# Antibody Fv variants against a DUF2783 domain-containing protein

An arginine on one helix of the target, a DUF2783 domain-containing protein, lies between the two chains of the starting Fv, held by tyrosines and a glutamate. All structures and binding outcomes here are computed predictions, with no experimental measurement behind them.

Target sequence: MPGITDPDELKFLESVFEEACRVSKVSRDSPEAENMALKLMLLHQSGVDDRGQLLEATIALADPDADQG

Starting Fv: VH: EVQLVQSGAEVKKPGSSVKVSCKASGYTFTSSYMSWVRQAPGQGLEWMGEIDTNNGNTYYAQKFQGRVTITADESTSTAYMELSSLRSEDTAVYYCARDGDFGNPAIAYWGQGTLVTVSS VL: NFMLTQPHSVSESPGKTVTISCTRSSGNIRIYGVQWYQQRPGSAPTTVIYRSNKRPSGVPDRFSGSIDSSSNSASLTISGLKTEDEADYYCQSYDTSLSEYVFGGGTKLTVL

Predicted complex (target, then binder):
């Protein structure tokens, strides 16, 4: 996770990312997963600290059809 | 061709443990999650837990927390599910299932099932 | 924690179309998505839909999945019904509060 030096912060974001990939059935080394990781980091940097909010927003990015509504 | 081959049927007494194996072939064993699902006679499917075969992280349904242990042995491409303190209501067919592919997302495969009968 | 509610049974004639519903009692079903599994009598389940609307290789395109956000439900649609489609069908979704997957109760499809 680029730009993150706090080990506890890194573990937290990696845990959210792993759960999001597992739930979404998205390969961790796919373009979808790379986009999910980037958006997760940007959301957190913008001030979103709640695990549930981060997880839900990250899952929504995994499926383009899930964004249409 | 992906195959999941499970160990044979078992008859167990209440209070004992059972360990079911699931040998995987046809894909890179560490590239997916391995899930365990059971089905009591005449009943629906029930998710028990899963293991990330790459990093060893496990996730368990709350109902089985403390009684179920899911492990994997990369050297033999085999996943295991152990259920302890067996009761008669644990009588079921136990399935392993590969779901989610780290490098090639899409295709879930199910083992043939293992009947575990718990009776006195 | 939430429930996935499916009809207990549905029936339809060969060649027709059937839709099996799966309603999530809480949490946005569109976000968490749904898997669908087919289980023929005496057989292991097989996956027919993952990530709400995607088919694994080898599943005929007459199987399709969709989401209705207004009713918070998913649907499995099987067109051109064949007698071999007679099976139990289960939906599955994710419970973030317990970090576990939840199955619906299952729907028996009868092809008359």
């Amino acid at each position: 996770m680029p730009g993150i030096t706090d080990p506890d912060e890194l573990k937290f974001l990696e845990s959210v990312f792993e759960e999001a990939c597992r739930v979404s059935k998205v390969s961790r080394d796919s373009p979808e997963a790379e986009n999910m990781a980037l958006k997760l980091m940007l959301l957190h940097q913008s001030g979103v600290d709640d695990r549930g909010q981060l997880l839900e927003a990250t899952i929504a990015l995994a499926d383009p059809d899930a964004d249409q509504g | 061709e992906v195959q999941l081959v499970q160990s044979g049927a078992e008859v167990k007494k209440p209070g004992s443990s059972v360990k079911v194996s699931c040998k995987a072939s046809g894909y890179t064993f560490t590239s997916s999650y391995m899930s365990w699902v059971r089905q009591a006679p005449g009943q629906g499917l029930e998710w028990m837990g899963e293991i990330d075969t790459n990093n060893g992280n496990t996730y368990y349904a709350q109902k089985f927390q403390g009684r179920v242990t899911i492990t994997a042995d990369e050297s033999t491409s085999t996943a295991y599910m152990e259920l302890s303190s067996l009761r008669s209501e644990d009588t079921a067919v136990y399935y392993c299932a590969r779901d989610g592919d780290f490098g090639n997302p899409a295709i879930a495969y199910w083992g043939q099932g293992t009947l575990v009968t718990v009776s006195s | 924690n939430f429930m996935l509610t499916q009809p207990h049974s549905v029936s339809e004639s060969p060649g027709k179309t059937v839709t099996i519903s799966c309603t999530r009692s809480s949490g946005n079903i569109r976000i968490y998505g749904v898997q669908w599994y087919q289980q023929r009598p005496g057989s292991a389940p097989t996956t027919v839909i993952y990530r709400s609307n995607k088919r694994p290789s080898g599943v005929p395109d007459r199987f399709s999945g969709s989401i209705d956000s207004s009713s918070n439900s998913a649907s499995l649609t099987i067109s051109g019904l064949k007698t071999e489609d007679e099976a139990d069908y289960y939906c599955q979704s994710y419970d973030t509060s317990l970090s576990e997957y939840v199955f619906g109760g299952g729907t028996k499809l009868t092809v008359l």

Binder residues are marked HC (heavy chain) or LC (light chain), and unmarked residues are the target's. Numbering is sequential along each chain.

## Step 1: HC D99E and LC I31N

Initially, HC Asp99 forms a salt bridge with Lys25, and LC Ile31 rests against Glu56. The double variant underperforms the start in silico and is dropped. It has no reliable pose, so contacts cannot explain the loss.

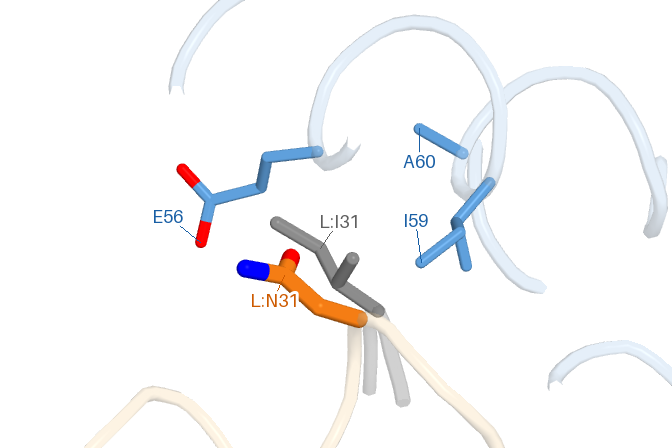
LC I31N overlaid on the earlier pose near Glu56, Ile59 and Ala60, with the old side chain gray, the new orange and target residues blue. Each close-up shows one of several predicted models, with close polar atoms joined by dashes; the text counts only contacts that most of the models share.

## Step 2: HC T30S and HC N55P

HC Thr30 has no steady contact, while HC Asn55 hydrogen-bonds to Glu18. The pair is predicted to bind better and becomes the current lead. HC Ser30 stays uninvolved, HC Pro55 grazes Arg28, and the HC Asn54 backbone hydrogen-bonds to that arginine. This bond may help, but neither edit can be credited alone.

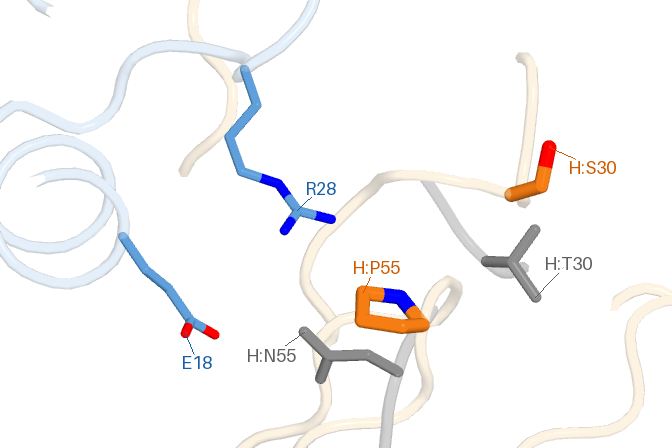
HC N55P and HC T30S, with Glu18 and Arg28.

## Step 3: LC K54D

LC Lys54 only brushes Asp63. Predicted binding worsens, and the lysine stays. LC Asp54 lies close to Asp63 and the pose shifts, plausibly because the two carboxylates repel.

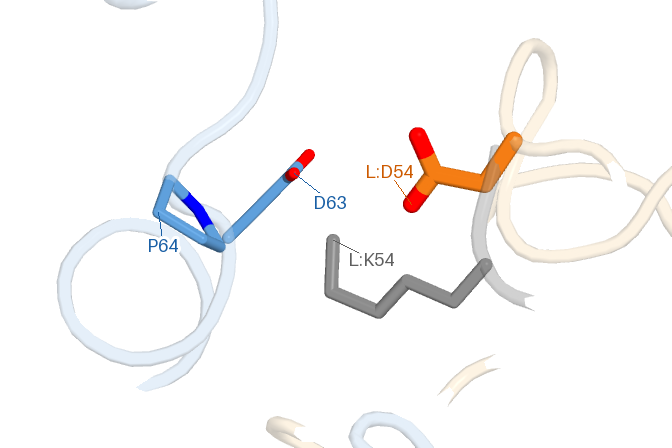
LC K54D beside Asp63 and Pro64.

## Step 4: HC S32G and LC Y32R

HC Ser32 lacks a steady partner; LC Tyr32 hydrogen-bonds to Glu56 and lies against Ile59. This variant underperforms by a wide margin in silico. No dependable pose emerges, and either the lost aromatic ring or glycine's flexibility could be responsible.

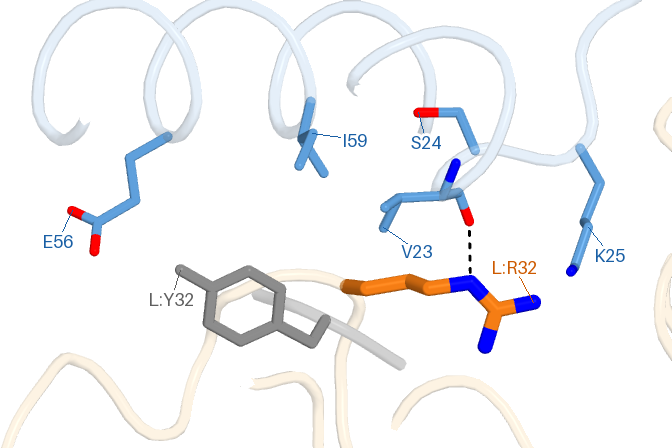
LC Y32R with Val23, Lys25, Glu56 and Ile59.

## Step 5: LC S99E

LC Ser99, in CDR-L3, makes glancing contact with Glu19 and Arg22. The variant outperforms the current lead in silico and replaces it. The LC Glu99 backbone hydrogen-bonds to Arg22. In a shifted pose, HC Tyr33 moves from Arg22 onto Lys25 and Val26, and HC Glu50 pairs with Lys25. The gain may reflect this rearrangement more than any direct side-chain contact.

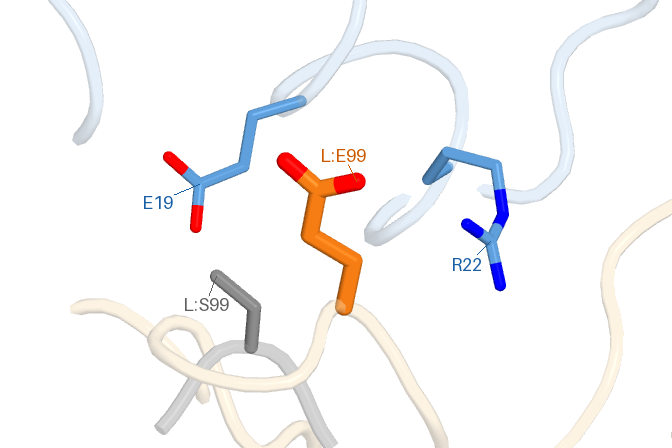
LC S99E with Glu19 and Arg22.

## Step 6: HC N104D

HC Asn104, in CDR-H3, skims Ser24 and Lys25. The edit is predicted to weaken binding and is set aside. The aspartate finds no steady partner, and the pose moves, separating HC Tyr33 and HC Glu50 from Lys25, which may explain the loss.

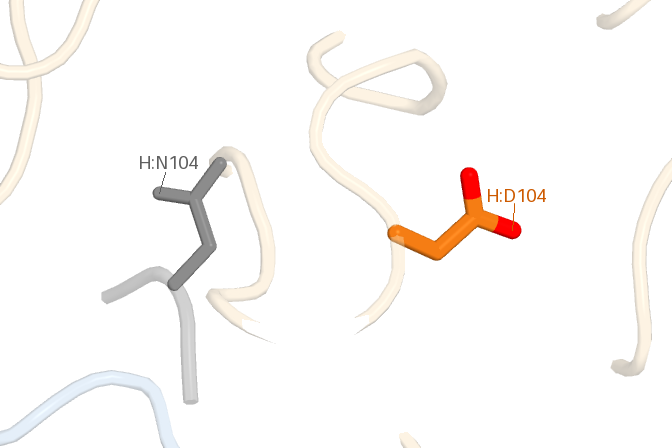
HC N104D, with the old binder overlaid on the new pose.

## Step 7: LC R51V

LC Arg51, in CDR-L2, leans on Asp63. In silico, valine underperforms the current lead. It makes no lasting contact, probably being too short to reach this acidic loop and having no charge to complement it.

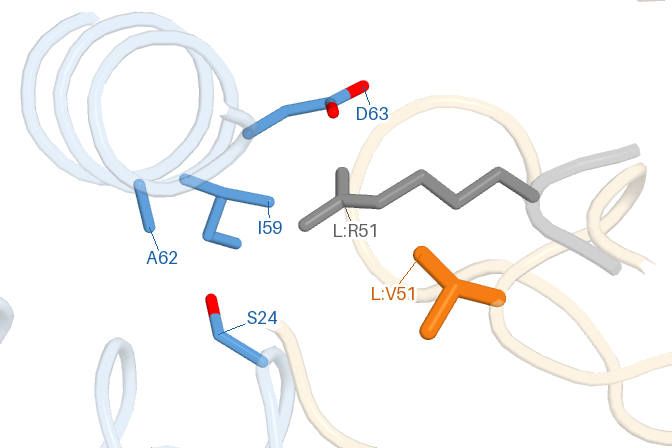
LC R51V with Ser24, Ile59, Ala62 and Asp63.

## Step 8: HC F102Y

HC Phe102, in CDR-H3, sits against Glu32. The tyrosine variant is predicted to bind far worse. Its ring rests on Val26 instead, and LC Arg51 loses its packing on Asp63. The added hydroxyl may not fit where the plain ring does.

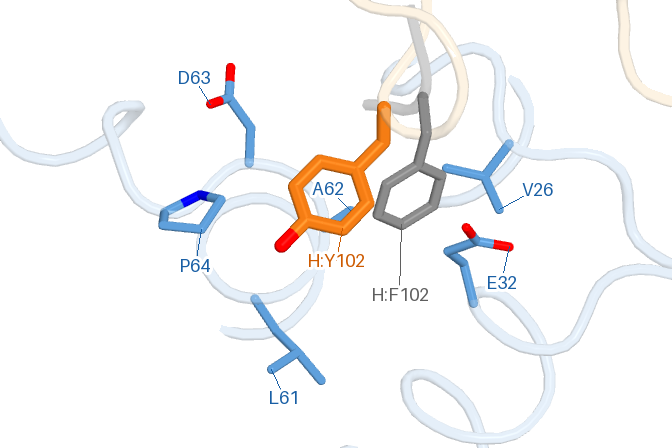
HC F102Y with Val26, Glu32 and Leu61 through Pro64.

## Step 9: HC P55N

HC Pro55, in CDR-H2, contacts Arg28 and Asp29. Restoring asparagine outperforms proline in silico, and this variant becomes the current lead. HC Asn55 now hydrogen-bonds to Asp29, while HC Asn54 and HC Phe102 settle against Ser27. The pose adopted in step 5 apparently offers the amide a partner it lacks in the starting complex.

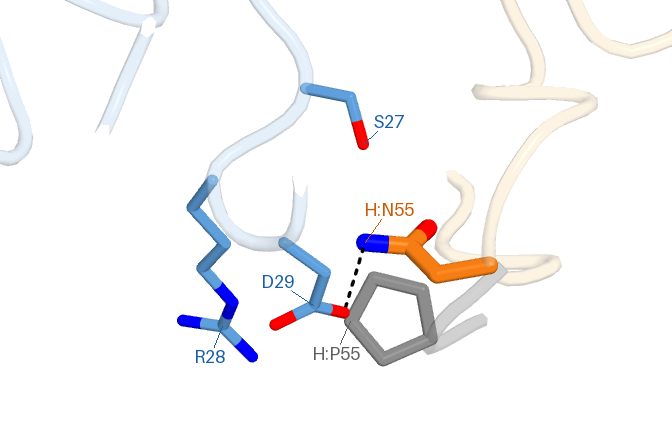
HC P55N beside Ser27, Arg28 and Asp29.

## Step 10: HC I107L

HC Ile107 makes no consistent target contact. Predicted binding is essentially unchanged, so isoleucine remains. Leucine just reaches Lys25, suggesting a peripheral position that accepts either isomer.

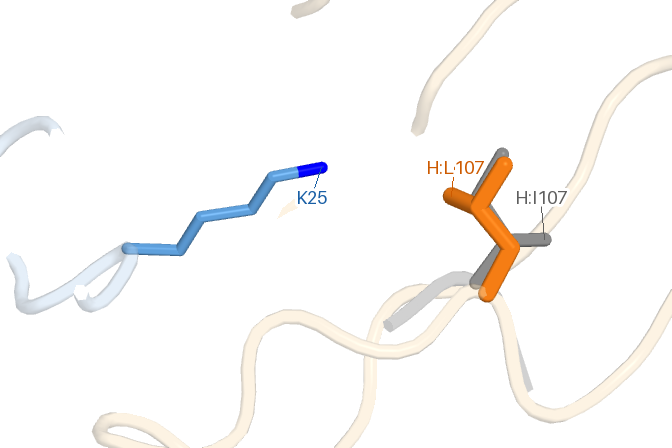
HC I107L near Lys25.

## Step 11: HC D52N and HC F102S

HC Asp52 hydrogen-bonds to Ser27, and HC Phe102 covers Val26, Ser27, Ser30 and Glu32. Together the edits underperform heavily in silico. The pose changes, with HC Asn52 bonding to Glu18 and HC Ser102 scarcely reaching Ser27 and Ser30. A loosened hold on this loop is the likely cause, though each edit's share is unknown.

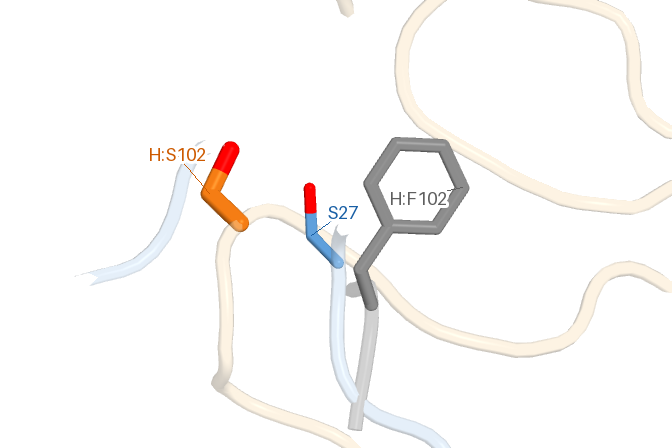
HC F102S near Ser27, with the old binder overlaid on the new pose.

## Step 12: HC N104D

In the current lead, HC Asn104 lightly touches Ser24, Lys25 and Pro64. On this background, aspartate is predicted to bind much worse. Again it has no steady contact, and HC Tyr33 swings from Lys25 to Arg22 as the pose shifts. Added negative charge here seems to favor a different docking arrangement.

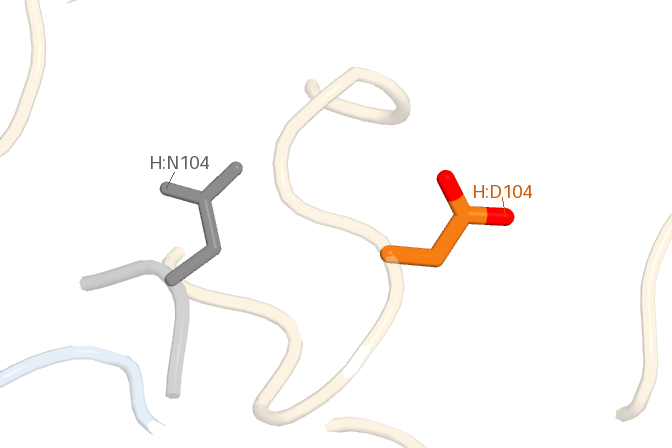
HC N104D, with the earlier binder superposed on the variant's pose.

## Step 13: LC T96S

LC Thr96 hydrogen-bonds to Glu19. The variant performs about equally in silico, and the current lead stands. Serine keeps only faint contact with Glu19, implying that this bond contributes little.

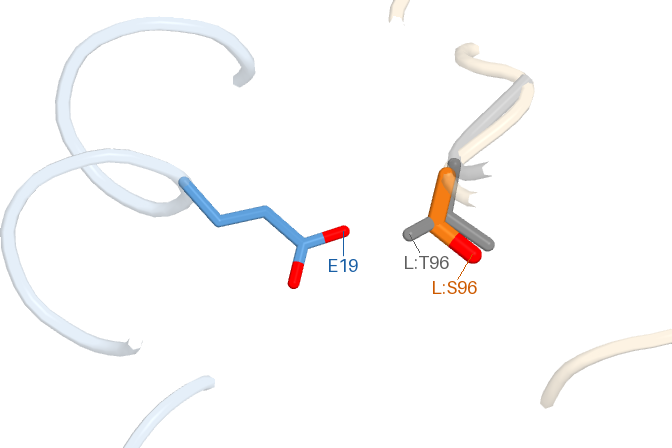
LC T96S beside Glu19.

## Step 14: LC R30L

LC Arg30, in CDR-L1, forms a salt bridge with Glu56. Predicted binding falls sharply with leucine, so arginine is kept. The uncharged side chain holds no steady contact, which points to the ion pair as an important anchor.

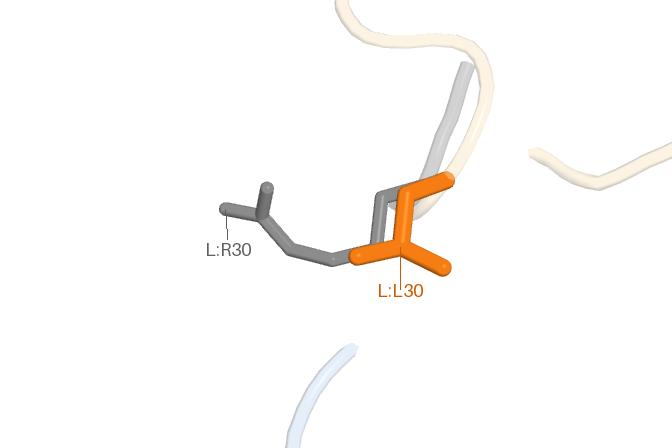
LC R30L, with the old binder placed on the new pose.

## Step 15: HC N55R and LC I31L

HC Asn55 bonds to Asp29, and LC Ile31 nestles against Gly52, Leu55 and Glu56. The combination is predicted to bind far worse and is discarded. In an altered pose, HC Arg55 meets Arg28, and LC Leu31 slides toward Ile59 and Ala60. Charge repulsion and changed side-chain branching could both contribute.

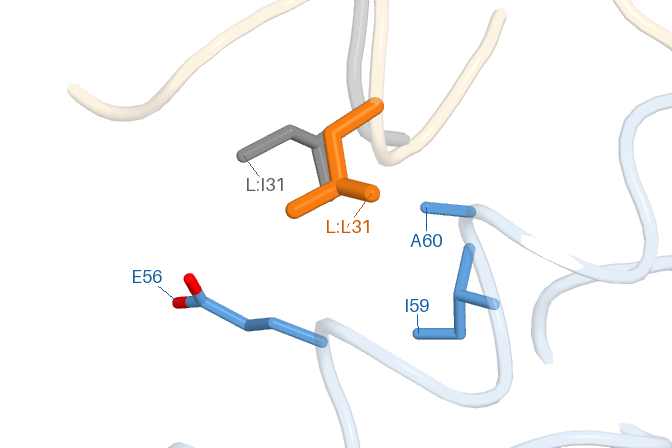
LC I31L near Glu56, Ile59 and Ala60, with the old binder overlaid on the new pose.

## The design with HC T30S and LC S99E

The step 9 variant is the best overall and is predicted to bind far better than the start. With HC Asn55 restored, it differs only by HC T30S and LC S99E, and only the latter is tested alone.

Final Fv: VH: EVQLVQSGAEVKKPGSSVKVSCKASGYTFSSSYMSWVRQAPGQGLEWMGEIDTNNGNTYYAQKFQGRVTITADESTSTAYMELSSLRSEDTAVYYCARDGDFGNPAIAYWGQGTLVTVSS VL: NFMLTQPHSVSESPGKTVTISCTRSSGNIRIYGVQWYQQRPGSAPTTVIYRSNKRPSGVPDRFSGSIDSSSNSASLTISGLKTEDEADYYCQSYDTSLEEYVFGGGTKLTVL

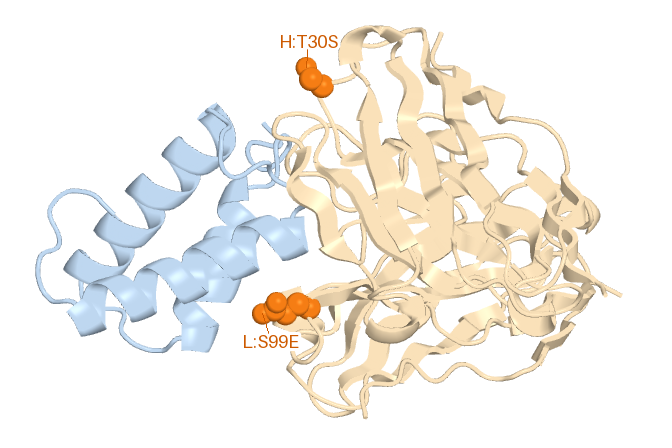
The final complex, with the target pale blue, the binder pale orange and the side chains changed by HC T30S and LC S99E as orange spheres.

## What the target wants

The predictions favor acidic and aromatic side chains around Arg22 and Lys25: HC Glu50 and HC Asp99 supply salt bridges, while HC Tyr33, LC Tyr94 and LC Tyr101 supply packing. LC Glu99 is preferred to serine nearby. The loop from Val26 to Ser30 suits the plain ring of HC Phe102 and short hydrogen-bonding groups at HC Asp52, HC Asn54 and HC Asn55.

The acidic Glu56 and Asp63 favor positive partners, namely LC Arg30 for the former and LC Arg51 and LC Lys54 for the latter. LC Ile31 and LC Tyr32 provide hydrophobic cover around Leu55.

The predictions disfavor removing or reversing those positive charges, adding a hydroxyl to HC Phe102, or replacing HC Asn104 with aspartate. Conservative swaps at HC Ile107 and LC Thr96 are tolerated, but a change of charge, even at a marginal contact, can move the whole modelled pose.